Mutating a nanobody against a tetratricopeptide repeat protein

The target is a tetratricopeptide repeat protein from Actinomycetes.

Target sequence: GPDHPTTAIRLGNLATTFGELGRHEEALPLERRALAITEAALGPDHPTTACCLNNLAATFGELGRYEEALPLERRALAITEVALGPDHPTTARYLGNLARSQRAIADDQGS

Starting nanobody, numbered sequentially along the chain: QVQLQESGGGLVQPGGSLRLSCAASGTDISIGFMGWYRQAPGKERELVASITSGGYTDYAESVEGRFTISRDNVKNTLYLQMNSLKPEDTAMYYCRDIAGPSWGQGTQVTVSS

In silico complex, binder last:
């Protein structure tokens, strides 16, 4: 059905295709919906939910909307710290994404 | 068509409180990534509070501990409780489905200096 986890995967794939075409604004609603379906199906603390959060944040980053990326990156990091551990490569990657977004905001404020 | 209508702004003394409301139609806030932004005179809009479909809330450092975002899924309404208001909080406040394209008219909050 339209809210099945497979639908979330298909929405994520379509959003990736839009991103590869440079159509980041069109990717946002797809990624938002994929996140909502995944949260409902697997729970808000599931590592797959963290992946959806990180993907949506990355699209905001491509649009230069770093302030909107931060809450998603913080949440994705928090989930992986608990579910996978602070030393897991995914946790490290999400920490790096958060730091990059924070740096981008700081650089804009200096301009 | 998504429509977001903010209300509850006004003039308040420092240290006071206000509760902003955002009535939504054309979108279901229970599954949205929702937020409150503000724009002070001469400044860019900034995201001050957000809530995910899973209920996770996040705040800008400048408002952490003073502002609380919440929602009523039955009324399809987003709220911002603003406590311990400071003159620096003076701004036009907007609610938004953060992944969506549209902005509302906003509601003015003025904290006397």
């Amino acid at each position: 059905g339209p809210d099945h986890p497979t639908t979330a995967i298909r929405l994520g794939n379509l959003a990736t295709t839009f991103g590869e075409l440079g159509r980041h604004e069109e990717a946002l609603p797809l990624e938002r919906r994929a996140l909502a379906i995944t949260e409902a199906a697997l729970g808000p603390d599931h590592p797959t939910t963290a992946c959806c959060l990180n993907n949506l944040a990355a699209t905001f980053g491509e649009l230069g909307r770093y302030e909107e990326a931060l809450p998603l990156e913080r949440r994705a990091l928090a989930i992986t710290e608990v579910a996978l551990g602070p030393d897991h490569p995914t946790t490290a990657r999400y920490l790096g994404n958060l730091a990059r977004s924070q740096r981008a905001i700081a650089d804009d404020q200096g301009s | 068509q998504v429509q977001l209508q903010e209300s509850g702004g006004g003039l308040v003394q420092p240290g006071g409180s206000l509760r902003l409301s955002c009535a939504a139609s054309g979108t279901d806030i229970s599954i949205g990534f929702m937020g409150w932004y503000r724009q002070a005179p001469g400044k860019e809009r900034e995201l001050v509070a957000s809530i995910t479909s899973g209920g996770y809330t996040d705040y800008a450092e400048s408002v952490e501990g003073r502002f609380t975002i919440s929602r009523d899924n039955v009324k399809n309404t987003l709220y911002l409780q603003m406590n311990s208001l400071k003159p620096e909080d003076t701004a036009m406040y907007y609610c938004r489905d953060i992944a969506g394209p549209s902005w509302g008219q906003g509601t003015q909050v003025t904290v006397s200096s």

All structures and binding outcomes here are predictions, with no experimental measurements behind them.

Q: With Y56D+A99W, is binding to the target tightened or loosened?

A: Greatly loosened, by the look of the prediction. In the starting nanobody, Y56 in CDR2 rests against target R75, and A99 in CDR3 against target L28 and R32. The variant has no reliable pose, so lost aromatic packing and crowding by tryptophan are only possible explanations.

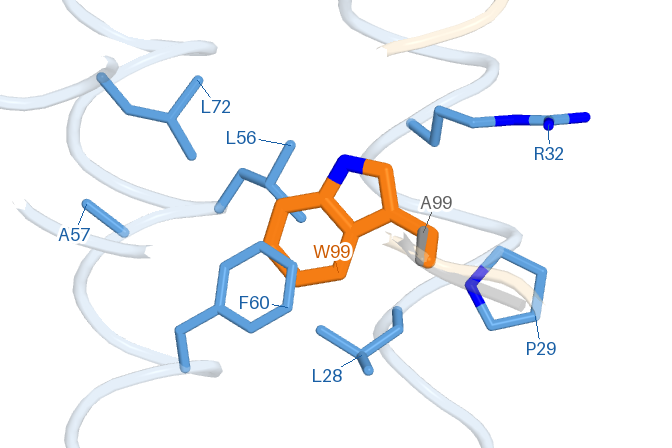
A99W overlaid on the earlier pose, with the old side chain gray, the new one orange, and target residues including L28 and R32 blue. Only one of the repeated predictions is pictured each time, with dashes for its possible hydrogen bonds; the text follows the consensus of the predictions, so the two can differ.

Q: Briefly: T52R+D58T and binding?

A: Predicted binding is badly impaired. In CDR2, T52 only grazes target E39 and L72, while D58 lies against target P71 and forms a salt bridge with target R74. Removing an acid and adding arginine may suit this partly basic surface poorly.

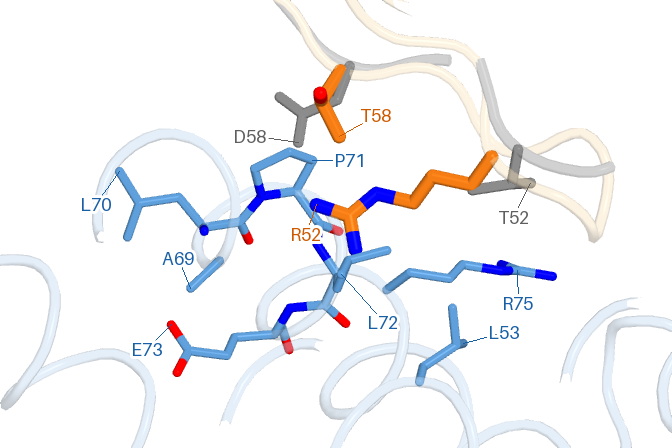
T52R+D58T overlaid on the earlier pose, near target P71, L72 and R75.

Q: Is it true that F33I+D58E would leave binding unaffected?

A: No, computed binding drops steeply. F33 in CDR1 sits on a hydrophobic patch of target F60, P71 and L72. Isoleucine may cover it less well than a ring, and the longer glutamate may misplace the charge facing target R74.

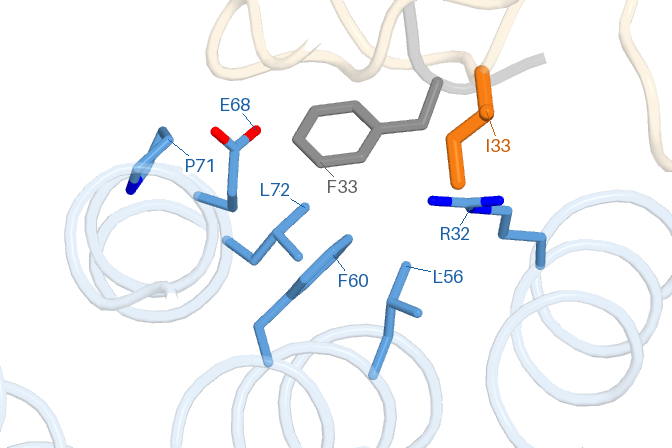
F33I with target F60, P71 and L72.

Q: Does G32L+Y56W gain or lose affinity compared with the running best?

A: It gains predicted affinity, and both mutations are carried forward. In CDR1, L32 now packs against target R32, which glycine hardly reached, while W56 keeps the contact with target R75. Added packing along arginine's hydrocarbon stem could explain the gain, though neither mutation is tested alone.

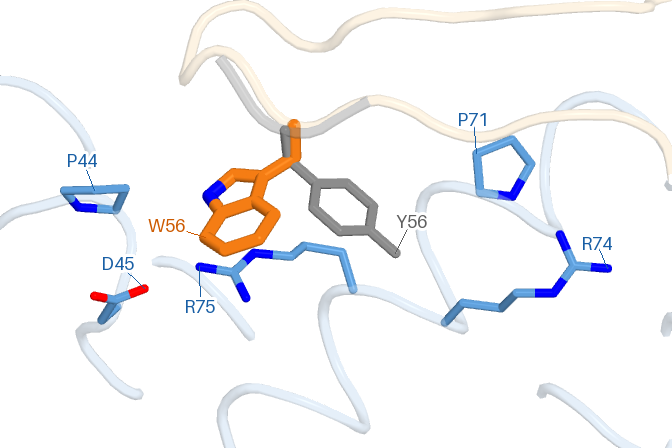
Y56W with target P71, R74 and R75.

Q: With D97T+G100N, is binding tightened or loosened?

A: Much loosened, as modelled. In CDR3, D97 forms a salt bridge with target R32, which the binder's G100 only brushes. Threonine cannot supply that charge, and replacing glycine may also strain the loop.

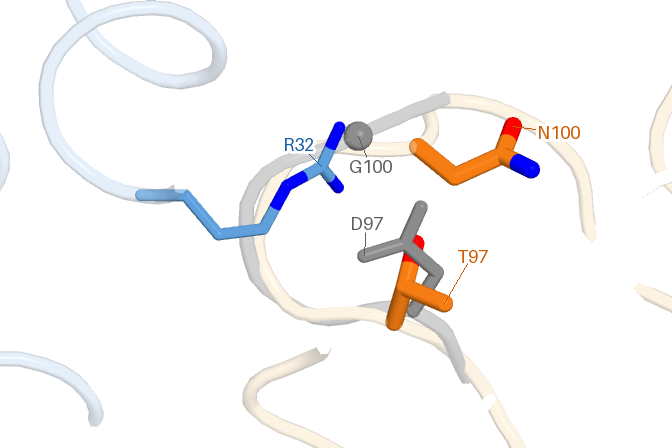
D97T+G100N overlaid on the earlier pose, near target R32.

Q: Briefly: I31L+G100R and binding?

A: The pair severely impairs predicted binding. I31 in CDR1 touches target A36, and leucine is a conservative replacement. G100R seems the likelier culprit, since it would put a bulky positive side chain beside target R32.

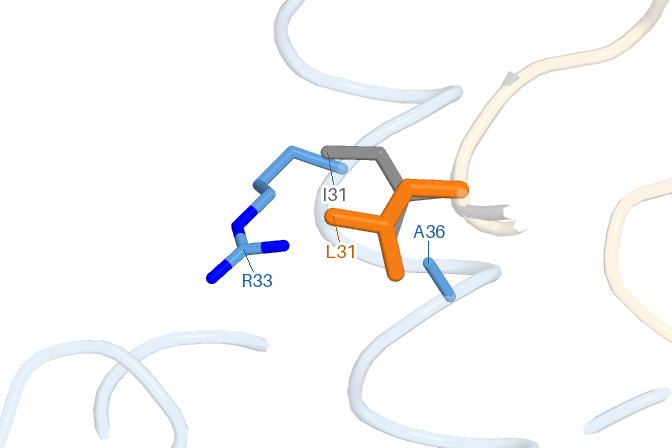
I31L overlaid on the earlier pose, near target R33 and A36.

Q: Would F33A+D97S leave binding unaffected?

A: No, binding is expected to fall sharply. The binder gives up both its ring on the hydrophobic patch and its charge opposite target R32, and either loss could be responsible.

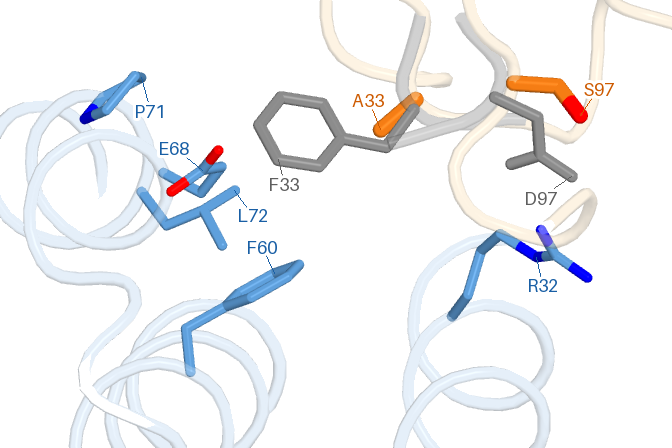
F33A+D97S overlaid on the earlier pose, near target R32, F60 and L72.

Q: Does F33T+R96G gain or lose affinity?

A: It loses a great deal of predicted affinity. R96 in CDR3 sits near the similarly charged target R65, so removing it might ease repulsion. Any relief is apparently outweighed, perhaps by losing the F33 ring or by glycine loosening the loop.

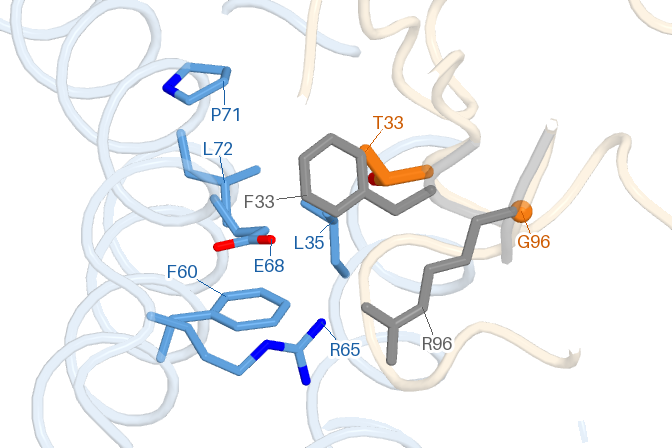
F33T+R96G overlaid on the earlier pose, near target F60, R65 and L72.

Q: With I31L+F33Y, is binding tightened or loosened?

A: Tightened, according to the prediction, making this the running best. Y33 stays against target F60 and L72, gives up packing with target P71, and adds a hydrogen bond to the backbone of target E68. L31 only skims target R32 and A36, so tyrosine's hydroxyl is a plausible, though unproven, source of the gain.

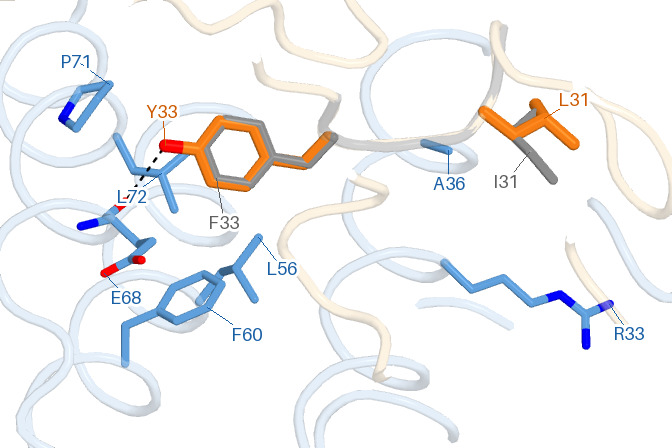
I31L+F33Y with target A36, F60, E68 and L72.

Q: Briefly: L31F+Y33S and binding?

A: Modelled binding suffers heavily. Serine retains a hydroxyl but is probably too short to reach the target E68 backbone or cover target F60 and L72. Phenylalanine also adds bulk where L31 makes little contact.

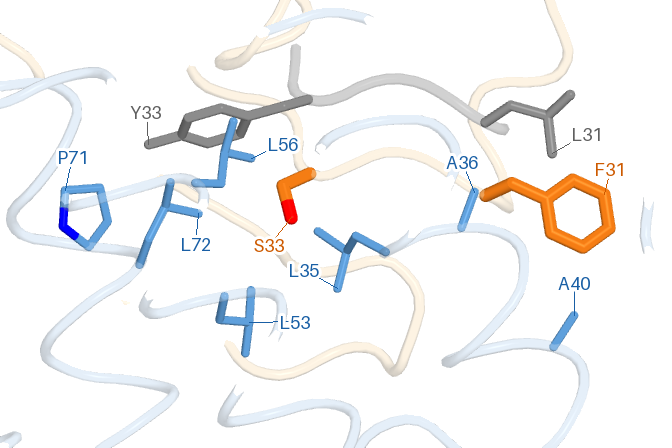
L31F+Y33S with target A36, P71 and L72.

Q: Is it true that L31Y+W56R would leave binding unaffected?

A: No, a large drop is predicted. W56 lies against target R75, so arginine would replace aromatic packing with a meeting of like charges. That may be the cause, but the larger tyrosine near target A36 could contribute.

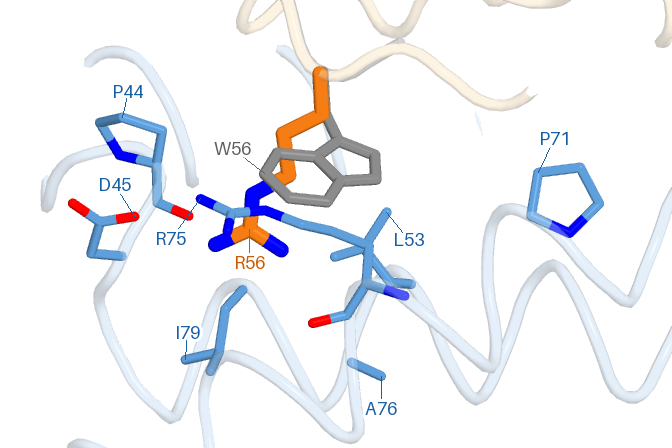
W56R overlaid on the earlier pose, near target P71 and R75.

Q: Does Y33N+R96Q gain or lose affinity against the running best?

A: It loses computed affinity by a wide margin. Asparagine can form hydrogen bonds but has no ring to lay on target F60 and L72. Removing the binder's positive charge near target R65 again fails to rescue a design lacking that ring.

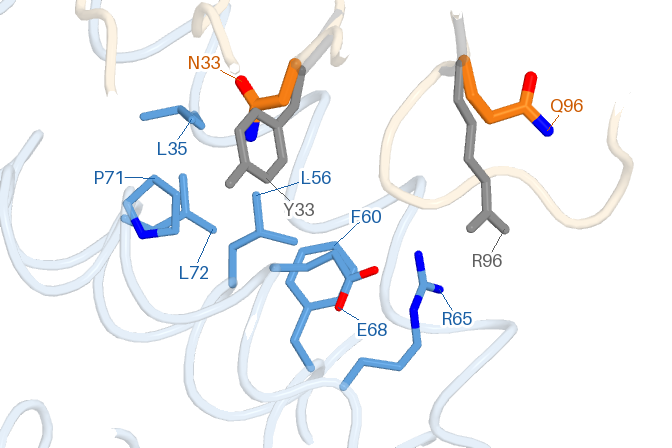
Y33N+R96Q overlaid on the earlier pose, near target F60, R65 and E68.

Q: With L31V+D97G, is binding tightened or loosened?

A: Markedly loosened, the prediction suggests. L31 makes little contact, so suspicion falls on D97G, which removes the salt bridge to target R32 and may leave CDR3 too flexible.

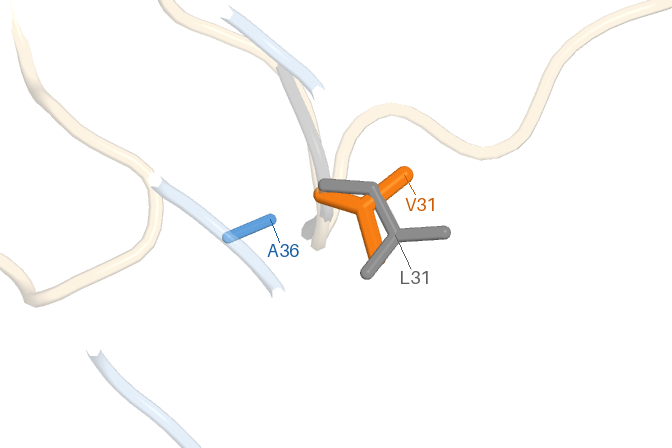
L31V overlaid on the earlier pose, near target A36.

Q: Briefly: W56Y+A99V and binding?

A: The pair improves predicted binding, and both mutations are kept. The restored Y56 meets target R75 as tryptophan did. V99 retains alanine's contacts with target L28 and R32 and also reaches target P29, suggesting that a little more hydrophobic bulk fits here, although the two effects cannot be separated.

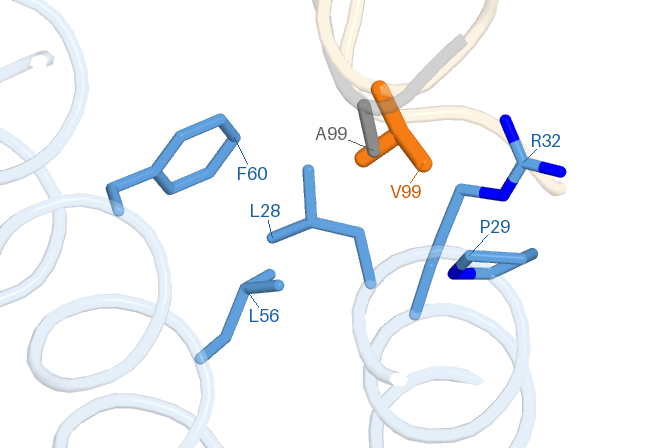
A99V with target L28, P29 and R32.

Q: Would G54N+I98E leave binding unaffected?

A: No, modelled binding is far weaker. G54 in CDR2 and I98 in CDR3 make backbone hydrogen bonds to target E39 and R65, respectively, and I98 also nestles against target F60 and E68. Glutamate would put a charge beside a hydrophobic ring and another acid, while asparagine might distort CDR2.

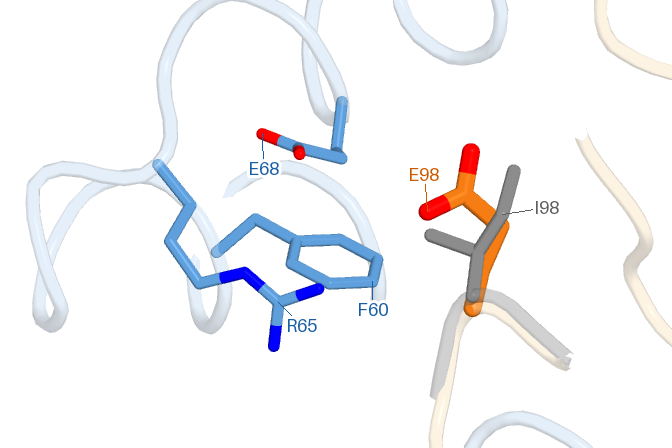
I98E overlaid on the earlier pose, near target F60, R65 and E68.

Q: Does Y33F+V99D gain or lose affinity?

A: It loses much of its predicted affinity. Phenylalanine lacks the hydroxyl for bonding to the target E68 backbone, but it served in earlier rounds. The larger cost is probably charged aspartate against nonpolar target L28 and P29, despite target R32 nearby.

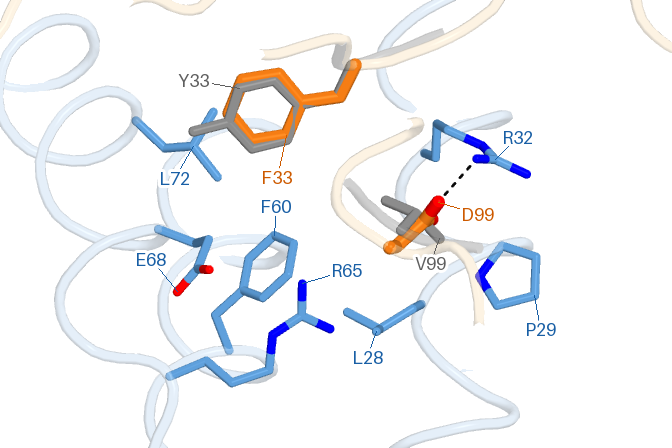
Y33F+V99D with target L28, P29, R32 and E68.

Q: With L31M+V99T, is binding tightened or loosened?

A: Seemingly neither in the prediction, so the running best stands. M31 contacts target A36 and makes a backbone hydrogen bond to target R32, while T99 trades target P29 for target L56 and F60. The salt bridge from D97 to target R32 disappears, so gains and losses may cancel.

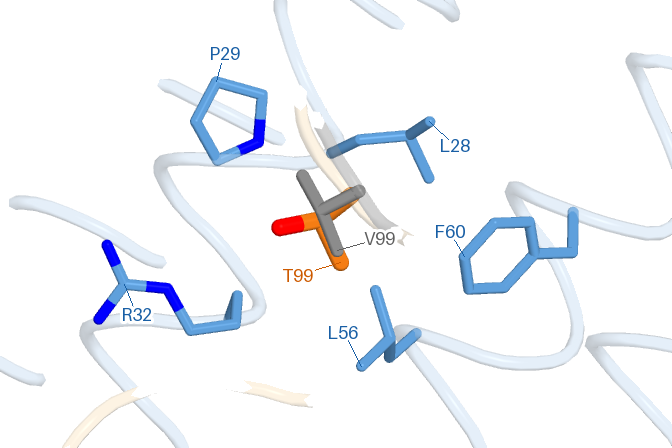
V99T with target L28, R32, L56 and F60.

Q: Briefly: L32D+R96W and binding?

A: Computed binding is greatly impaired. Aspartate might attract target R32, but it sacrifices leucine's packing there, and tryptophan may be too bulky near target R65. With no dependable pose, the cause stays open.

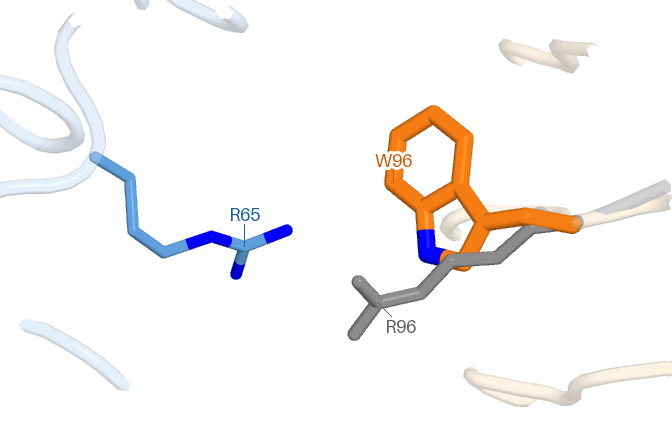
R96W overlaid on the earlier pose, near target R65.

Q: Is it true that Y59A+D97S would leave binding unaffected?

A: No, predicted binding falls steeply. Y59 in CDR2 scarcely meets target R74, though it may support the nanobody's own structure. D97S again removes the acid facing target R32, a plausible contributor.

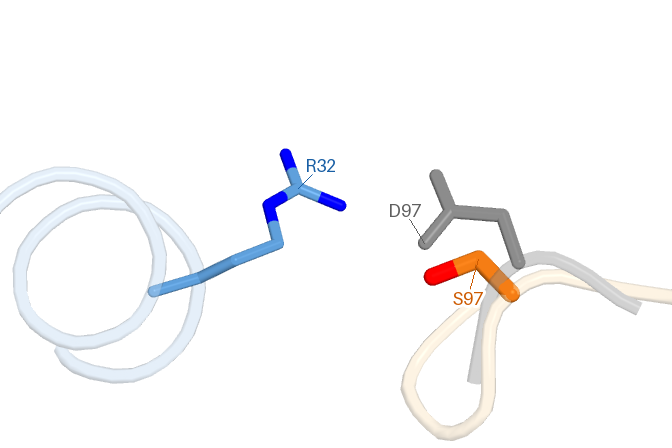
D97S overlaid on the earlier pose, near target R32.

The best design overall carries I31L+G32L+F33Y+A99V. It is predicted to bind far better than the start, with moderate confidence in its modelled interface.

Final sequence: QVQLQESGGGLVQPGGSLRLSCAASGTDISLLYMGWYRQAPGKERELVASITSGGYTDYAESVEGRFTISRDNVKNTLYLQMNSLKPEDTAMYYCRDIVGPSWGQGTQVTVSS

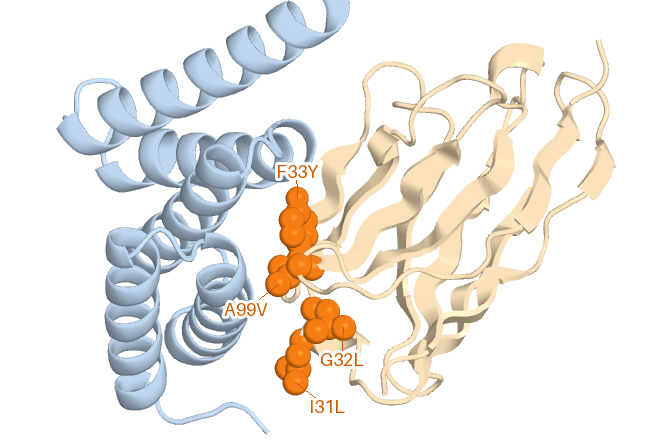
The final complex, with the target pale blue, the binder pale orange and the side chains that differ from the start as orange spheres.

The predictions favor an aromatic ring at binder position 33, preferably tyrosine, which covers target F60 and L72 and bonds to the target E68 backbone. They also favor moderate hydrophobic bulk at binder L32, I98 and V99, tyrosine or tryptophan at 56 against target R75, and aspartates at 58 and 97 facing target R74 and R32. Every variant replacing D97 fares badly, although one that keeps the residue loses its salt bridge at no net predicted cost. Binder S53 and G54 hydrogen-bond to target E39, and framework Y37 and L47 meet target E68, but of these only G54 is tested.

The predictions disfavor losing the ring at binder position 33, a charge at 56, acids at 32, 98 or 99, and replacing G100. Since all mutations come in pairs, each of these single-position preferences is an inference.